# Fitting a helical minibinder to a charged and nonpolar surface

A binder that covers exposed nonpolar side chains must also accommodate the charges beside them, because stripping water from an unpaired charge is costly. This site, on a TNase-like domain-containing protein from a Gemmatimonadaceae bacterium, posed that problem across strands, a loop and a helix.

Target sequence: MPYAKFPPPEWYWRFPVREYVRALDGDTFRVLIDQGDSDYSMVTVRLEGIDCYELGDPNGKGIEAAAFADYRMLAARSITIETTDARERYTFGRYRGLVFCDGKNLADLLRAAGYEKPGDSA

Starting 88-residue minibinder: MSKIEEEIVEEYIDLDDIILKKALEILKSLENPSDGIIKAALYYIFRMEKRLGKYEIPEKNKKKYEKLEKLASEIREEIDKILERRKQ

Every structure and outcome here came from computation, with no laboratory measurement behind it. Each round edited the template, meaning the best binder so far, and was compared with it.

## Round 1

Ile4 to Glu and Ala40 to Trp made predicted affinity decline sharply. In the binder's first helix, Ile4 had only grazed the target; in its second, Ala40 had rested against target Ile63 and Glu64. No reliable complex emerged. Tryptophan may have been too bulky, though the edits were not separated.

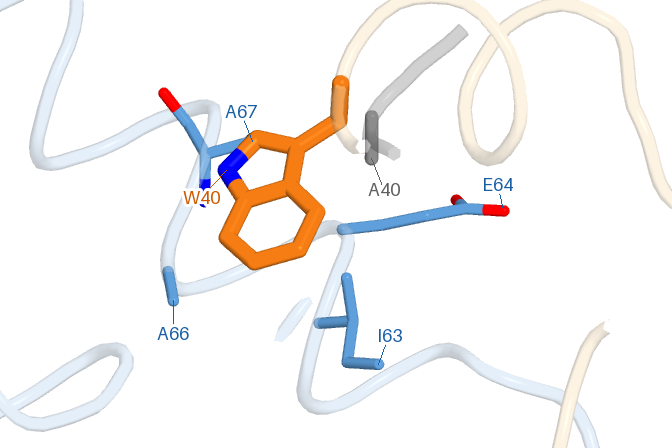
Ala40 to Trp near target Ile63, Glu64 and Ala67, with the old side chain gray, the new one orange and target residues blue. Throughout, dashed lines are the polar contacts of just the one model drawn; only those that persist from model to model count as bonds in the text.

## Round 2

On this prediction, Glu11 to Gln, Ile19 to Leu and Tyr43 to Leu made binding much weaker. In the first helix, Gln11 lost the salt bridge to target Arg30, while Leu19 kept its predecessor's contacts. In the second, Tyr43 had lain across target Ala67, Asp70 and Tyr71, hydrogen-bonding to Asp70 and the Tyr71 backbone. Leucine, lacking a hydroxyl, reached only Ala67.

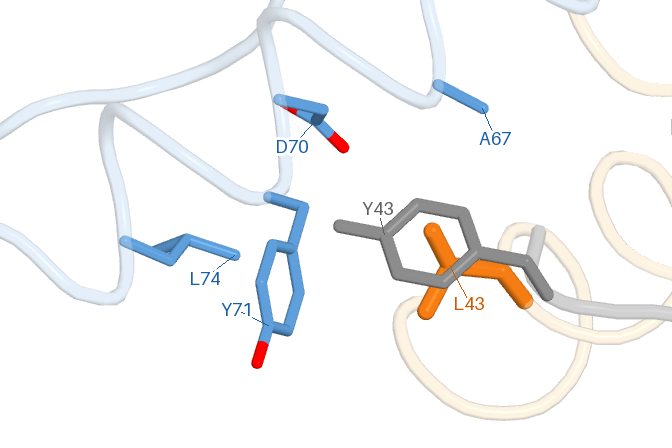
Tyr43 to Leu beside target Ala67, Asp70 and Tyr71.

## Round 3

In this model, Ile18 to Phe and Ala40 to Arg left the binder far worse at binding. Ile18, in the first helix, had made no lasting target contact. The variant could not be placed confidently, perhaps because long, charged arginine did not fit where alanine had.

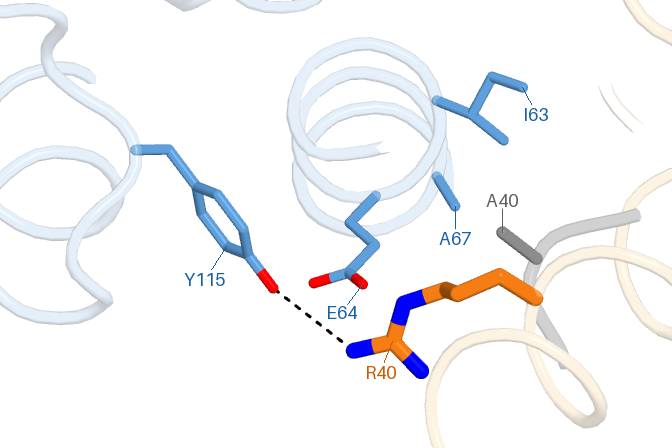
Ala40 to Arg near target Ile63, Glu64 and Ala67.

## Round 4

With Ala40 to Val, Tyr43 to Leu and Arg51 to Glu, modelled affinity sank far below the template's. Val40 still met target Ile63 and Glu64 and added Ala67, but Leu43 held none of the tyrosine's contacts. Glu51, in the second helix, removed a positive charge near target Arg22 without finding a partner.

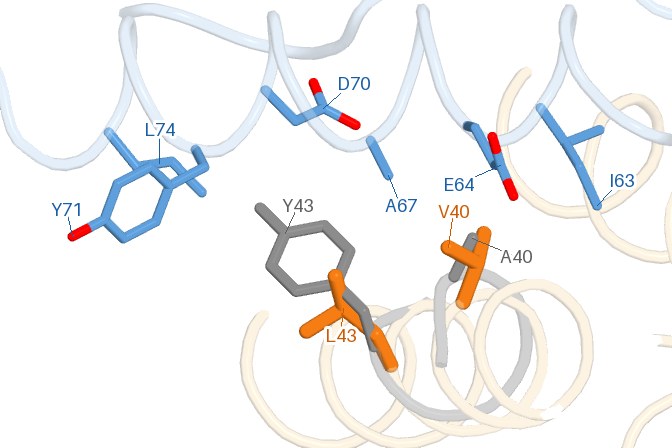
Ala40 to Val and Tyr43 to Leu along the target helix from Ile63 to Leu74.

## Round 5

For Leu15 to Glu and Ala40 to Leu, the computed change in binding was a large decrease. Leu15, in the first helix, had leaned on target Arg22, Leu24 and Arg30. With no trustworthy pose, the new contacts were unknown, though crowding at position 40 was again plausible.

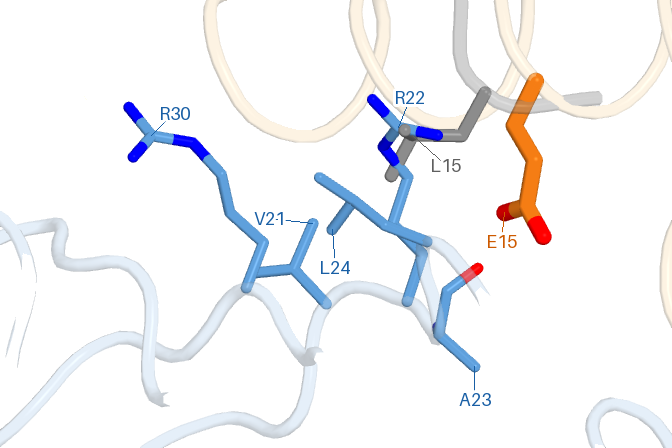
Leu15 to Glu near target Arg22, Leu24 and Arg30.

## Round 6

In silico, Ile19 to Ala and Ile37 to Lys lowered affinity steeply. Ile19 had touched target Arg22 and Leu55, while Ile37, in the second helix, had covered target Gly60 and Ile63. No dependable complex formed. Shrinking one nonpolar side chain and charging another may have undermined the packing.

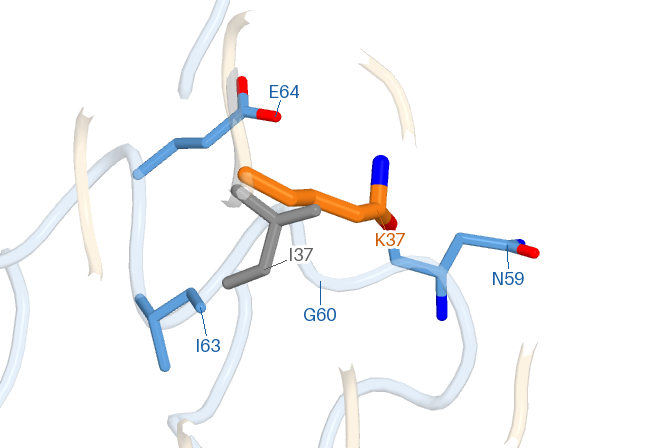
Ile37 to Lys near target Gly60, Ile63 and Glu64.

## Round 7

Glu7 to Lys and Leu15 to Asp were predicted to strengthen binding. First-helix position 7 had no steady contact before or after. Asp15 gave up target Leu24 and Arg30 but formed a salt bridge with target Arg22, which also gained binder Glu11 as a partner and lost binder Asp16. Acid facing arginine offered a likely explanation, and both edits entered the template.

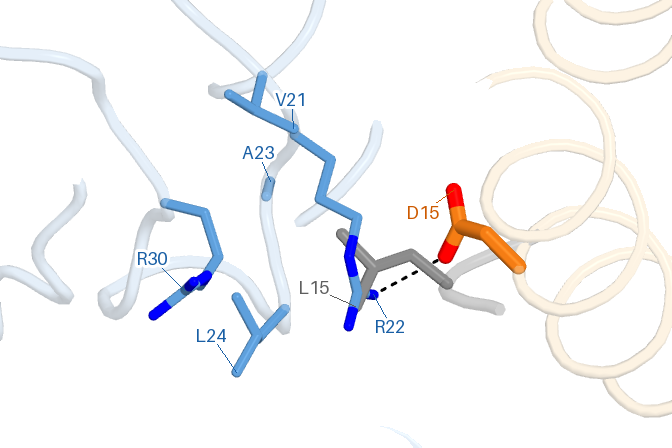
Leu15 to Asp beside target Arg22, Leu24 and Arg30.

## Round 8

Leu30 to Tyr and Ala40 to Pro left the modelled binder much poorer at binding. Leu30, in a binder loop, had contacted target Asn59. No convincing pose was found. Proline lacks the backbone NH that a helix needs, so it may have distorted the second helix.

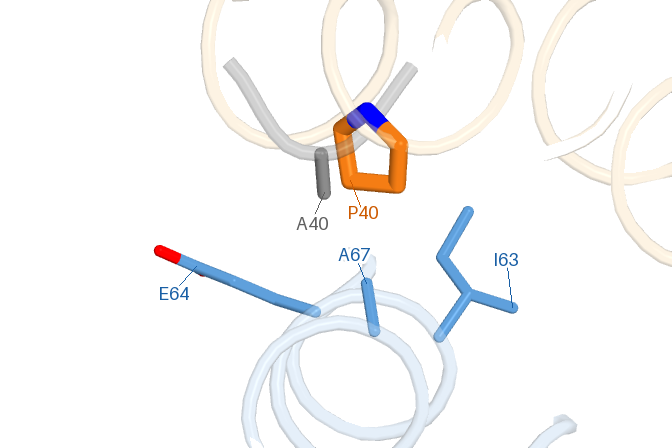
Ala40 to Pro near target Ile63, Glu64 and Ala67.

## Round 9

After Ala40 to Gln and Tyr43 to Gly, expected affinity fell well below the template's. The binding arrangement was unresolved. Glutamine added bulk at a close contact, while glycine removed the ring and hydroxyl that had engaged target Asp70 and Tyr71; either could have mattered.

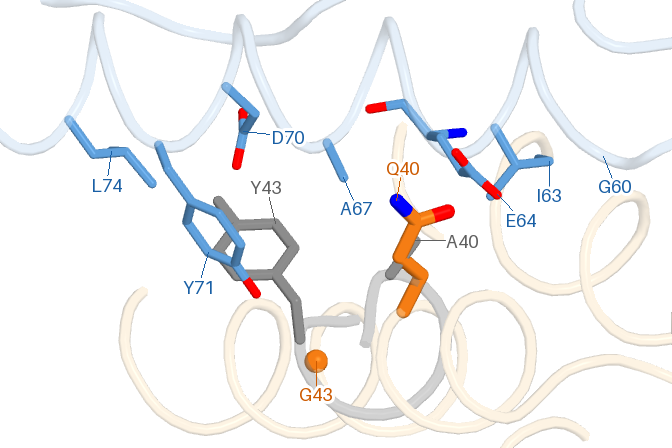
Ala40 to Gln and Tyr43 to Gly facing target Ile63, Glu64, Asp70 and Tyr71.

## Round 10

Glu11 to Gln and Gly36 to Tyr brought a large drop in predicted binding. Neutral Gln11 traded the salt bridge with target Arg22 for contact with target Val21. Tyr36, in the second helix, pressed on target Glu64, which glycine had only brushed, and binder Ile37 lost its backbone hydrogen bond to that residue.

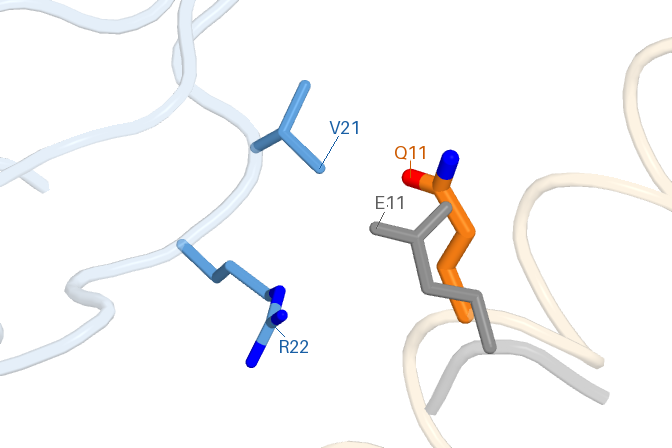
Glu11 to Gln beside target Val21 and Arg22.

## Round 11

With Ile19 to Thr and Ile37 to Arg, computed affinity declined greatly. Thr19 no longer reached target Leu55 or Ile63. Arg37 gained a salt bridge to target Glu64 and a hydrogen bond to the target Asn59 backbone, but also left Ile63. The polar gains apparently could not repay the lost nonpolar packing.

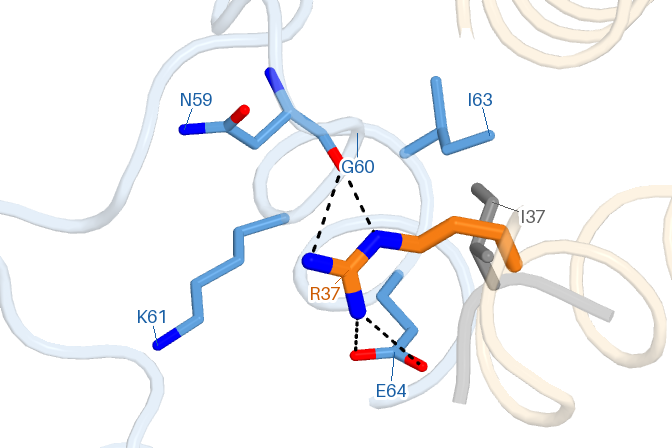
Ile37 to Arg near target Asn59, Ile63 and Glu64.

## Round 12

On this prediction, Ser29 to Ile and Arg47 to His weakened binding. Ser29, in the first helix, had skimmed target Pro58, and isoleucine made no steady contact. In the second helix, His47 kept target Leu74 but lost the salt bridge to target Asp70, as suited a shorter, mostly neutral side chain.

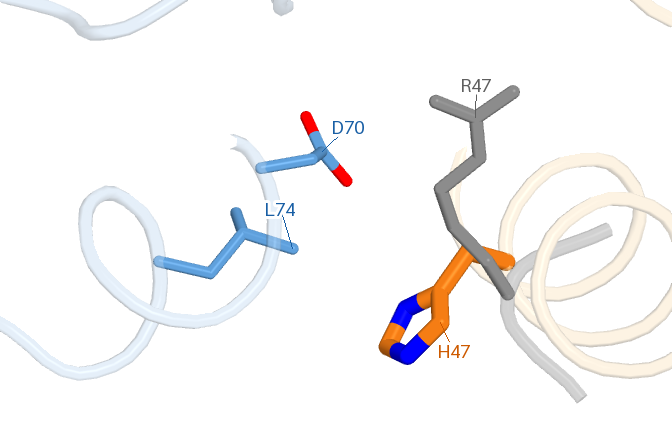
Arg47 to His beside target Asp70 and Leu74.

## Round 13

In this model, Asp15 to Trp and Tyr43 to Asn made a far poorer binder. Trp15 lay against target Arg22 and Leu24 but could form no salt bridge. Asn43 scarcely reached target Ala67 and Asp70, suggesting that polarity could not substitute for tyrosine's length and ring.

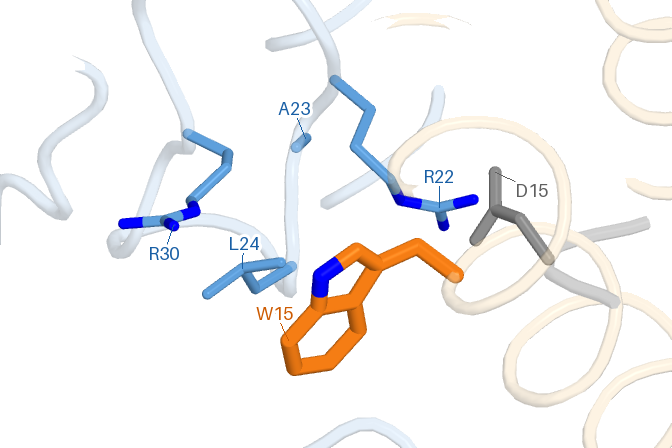
Asp15 to Trp near target Arg22 and Leu24.

## Round 14

With Lys22 to Arg and Arg51 to His, predicted affinity stayed about level. The binder's new first-helix arginine added target Leu55 and Gly56 to the existing Ile63 contact, while position 51 remained marginal. Binder Asp15 switched from target Arg22 to Arg30. These shifts brought no clear gain, and the template was unchanged.

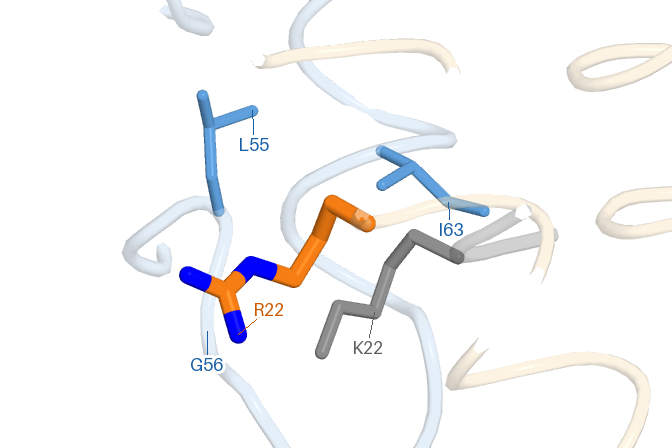
Lys22 to Arg beside target Leu55, Gly56 and Ile63.

## Round 15

For Tyr12 to Val and Lys21 to Glu, both in the first helix, computed binding increased. Position 12 only grazed target Val21 before and after, and binder position 21 had no steady contact, so their own contacts did not explain it. Elsewhere, binder Glu11 reached target Met42 and binder Arg51 hydrogen-bonded to the target Tyr20 backbone. Both edits were kept.

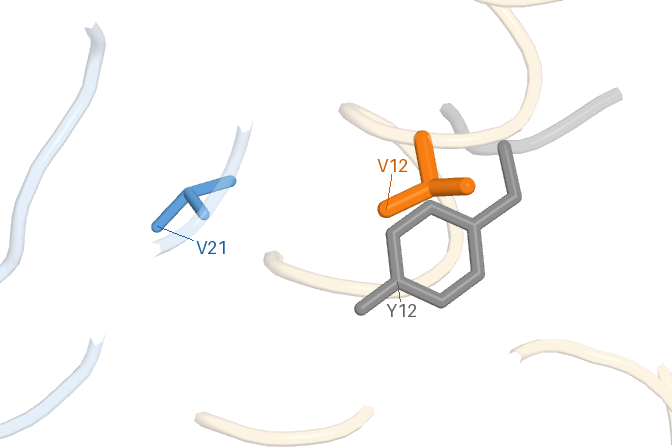
Tyr12 to Val near target Val21.

## Round 16

In silico, Ile37 to Leu, Tyr44 to Leu and Arg51 to Gln, all in the second helix, improved affinity. Leu37 still covered target Gly60 and Ile63. Leu44 kept only target Ala67, shedding tyrosine's backbone hydrogen bonds, and Gln51 retained a hydrogen bond to the target Val21 backbone. Binder Asp15 moved its salt bridge from target Arg22 to Arg30. The contacts did not readily explain the gain, and all three edits were carried forward.

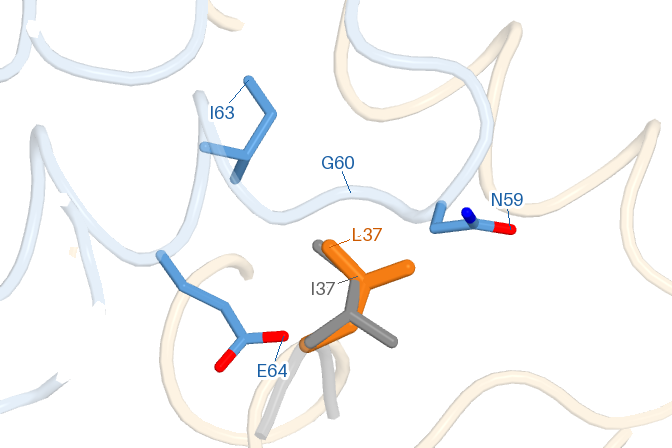
Ile37 to Leu beside target Gly60, Ile63 and Glu64.

## What the predictions favored

The round 16 design was the best overall, with a confidently modelled interface and predicted binding far stronger than at the start.

Final sequence: MSKIEEKIVEEVIDDDDIILEKALEILKSLENPSDGLIKAALYLIFRMEKQLGKYEIPEKNKKKYEKLEKLASEIREEIDKILERRKQ

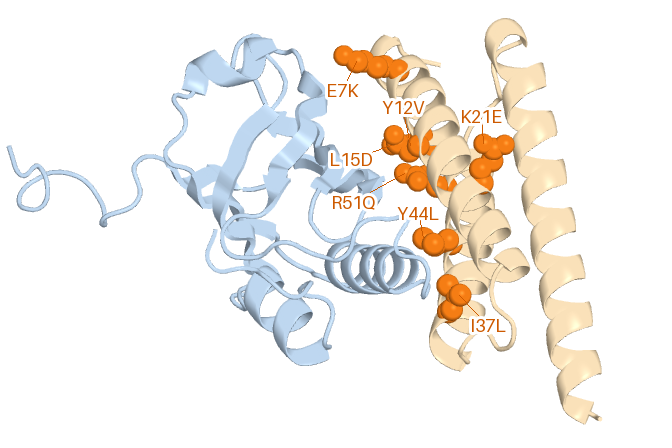
The final complex, with the target pale blue, the binder pale orange and side chains that differ from the start as orange spheres.

Because edits always came in groups, preferences at single positions remained inferences. Facing the target's strands, the predictions favored acids at binder positions 11, 15 and 16, which finally paired with target Arg30 and Arg22. Nearby, binder Ile19 supplied nonpolar packing, finally against target Leu24.

Along the target's helix, they favored binder isoleucine or leucine at 37 over Gly60 and Ile63, small Ala40 against Ile63 and Glu64, Tyr43 across Asp70 and Tyr71, and Arg47 paired with Asp70. Binder positions 44 and 51 accepted leucine and glutamine.

They argued against designs that enlarged Ala40 or put proline there, replaced Tyr43 or Ile19, neutralized Glu11, shortened Arg47, or placed a positive charge at 37.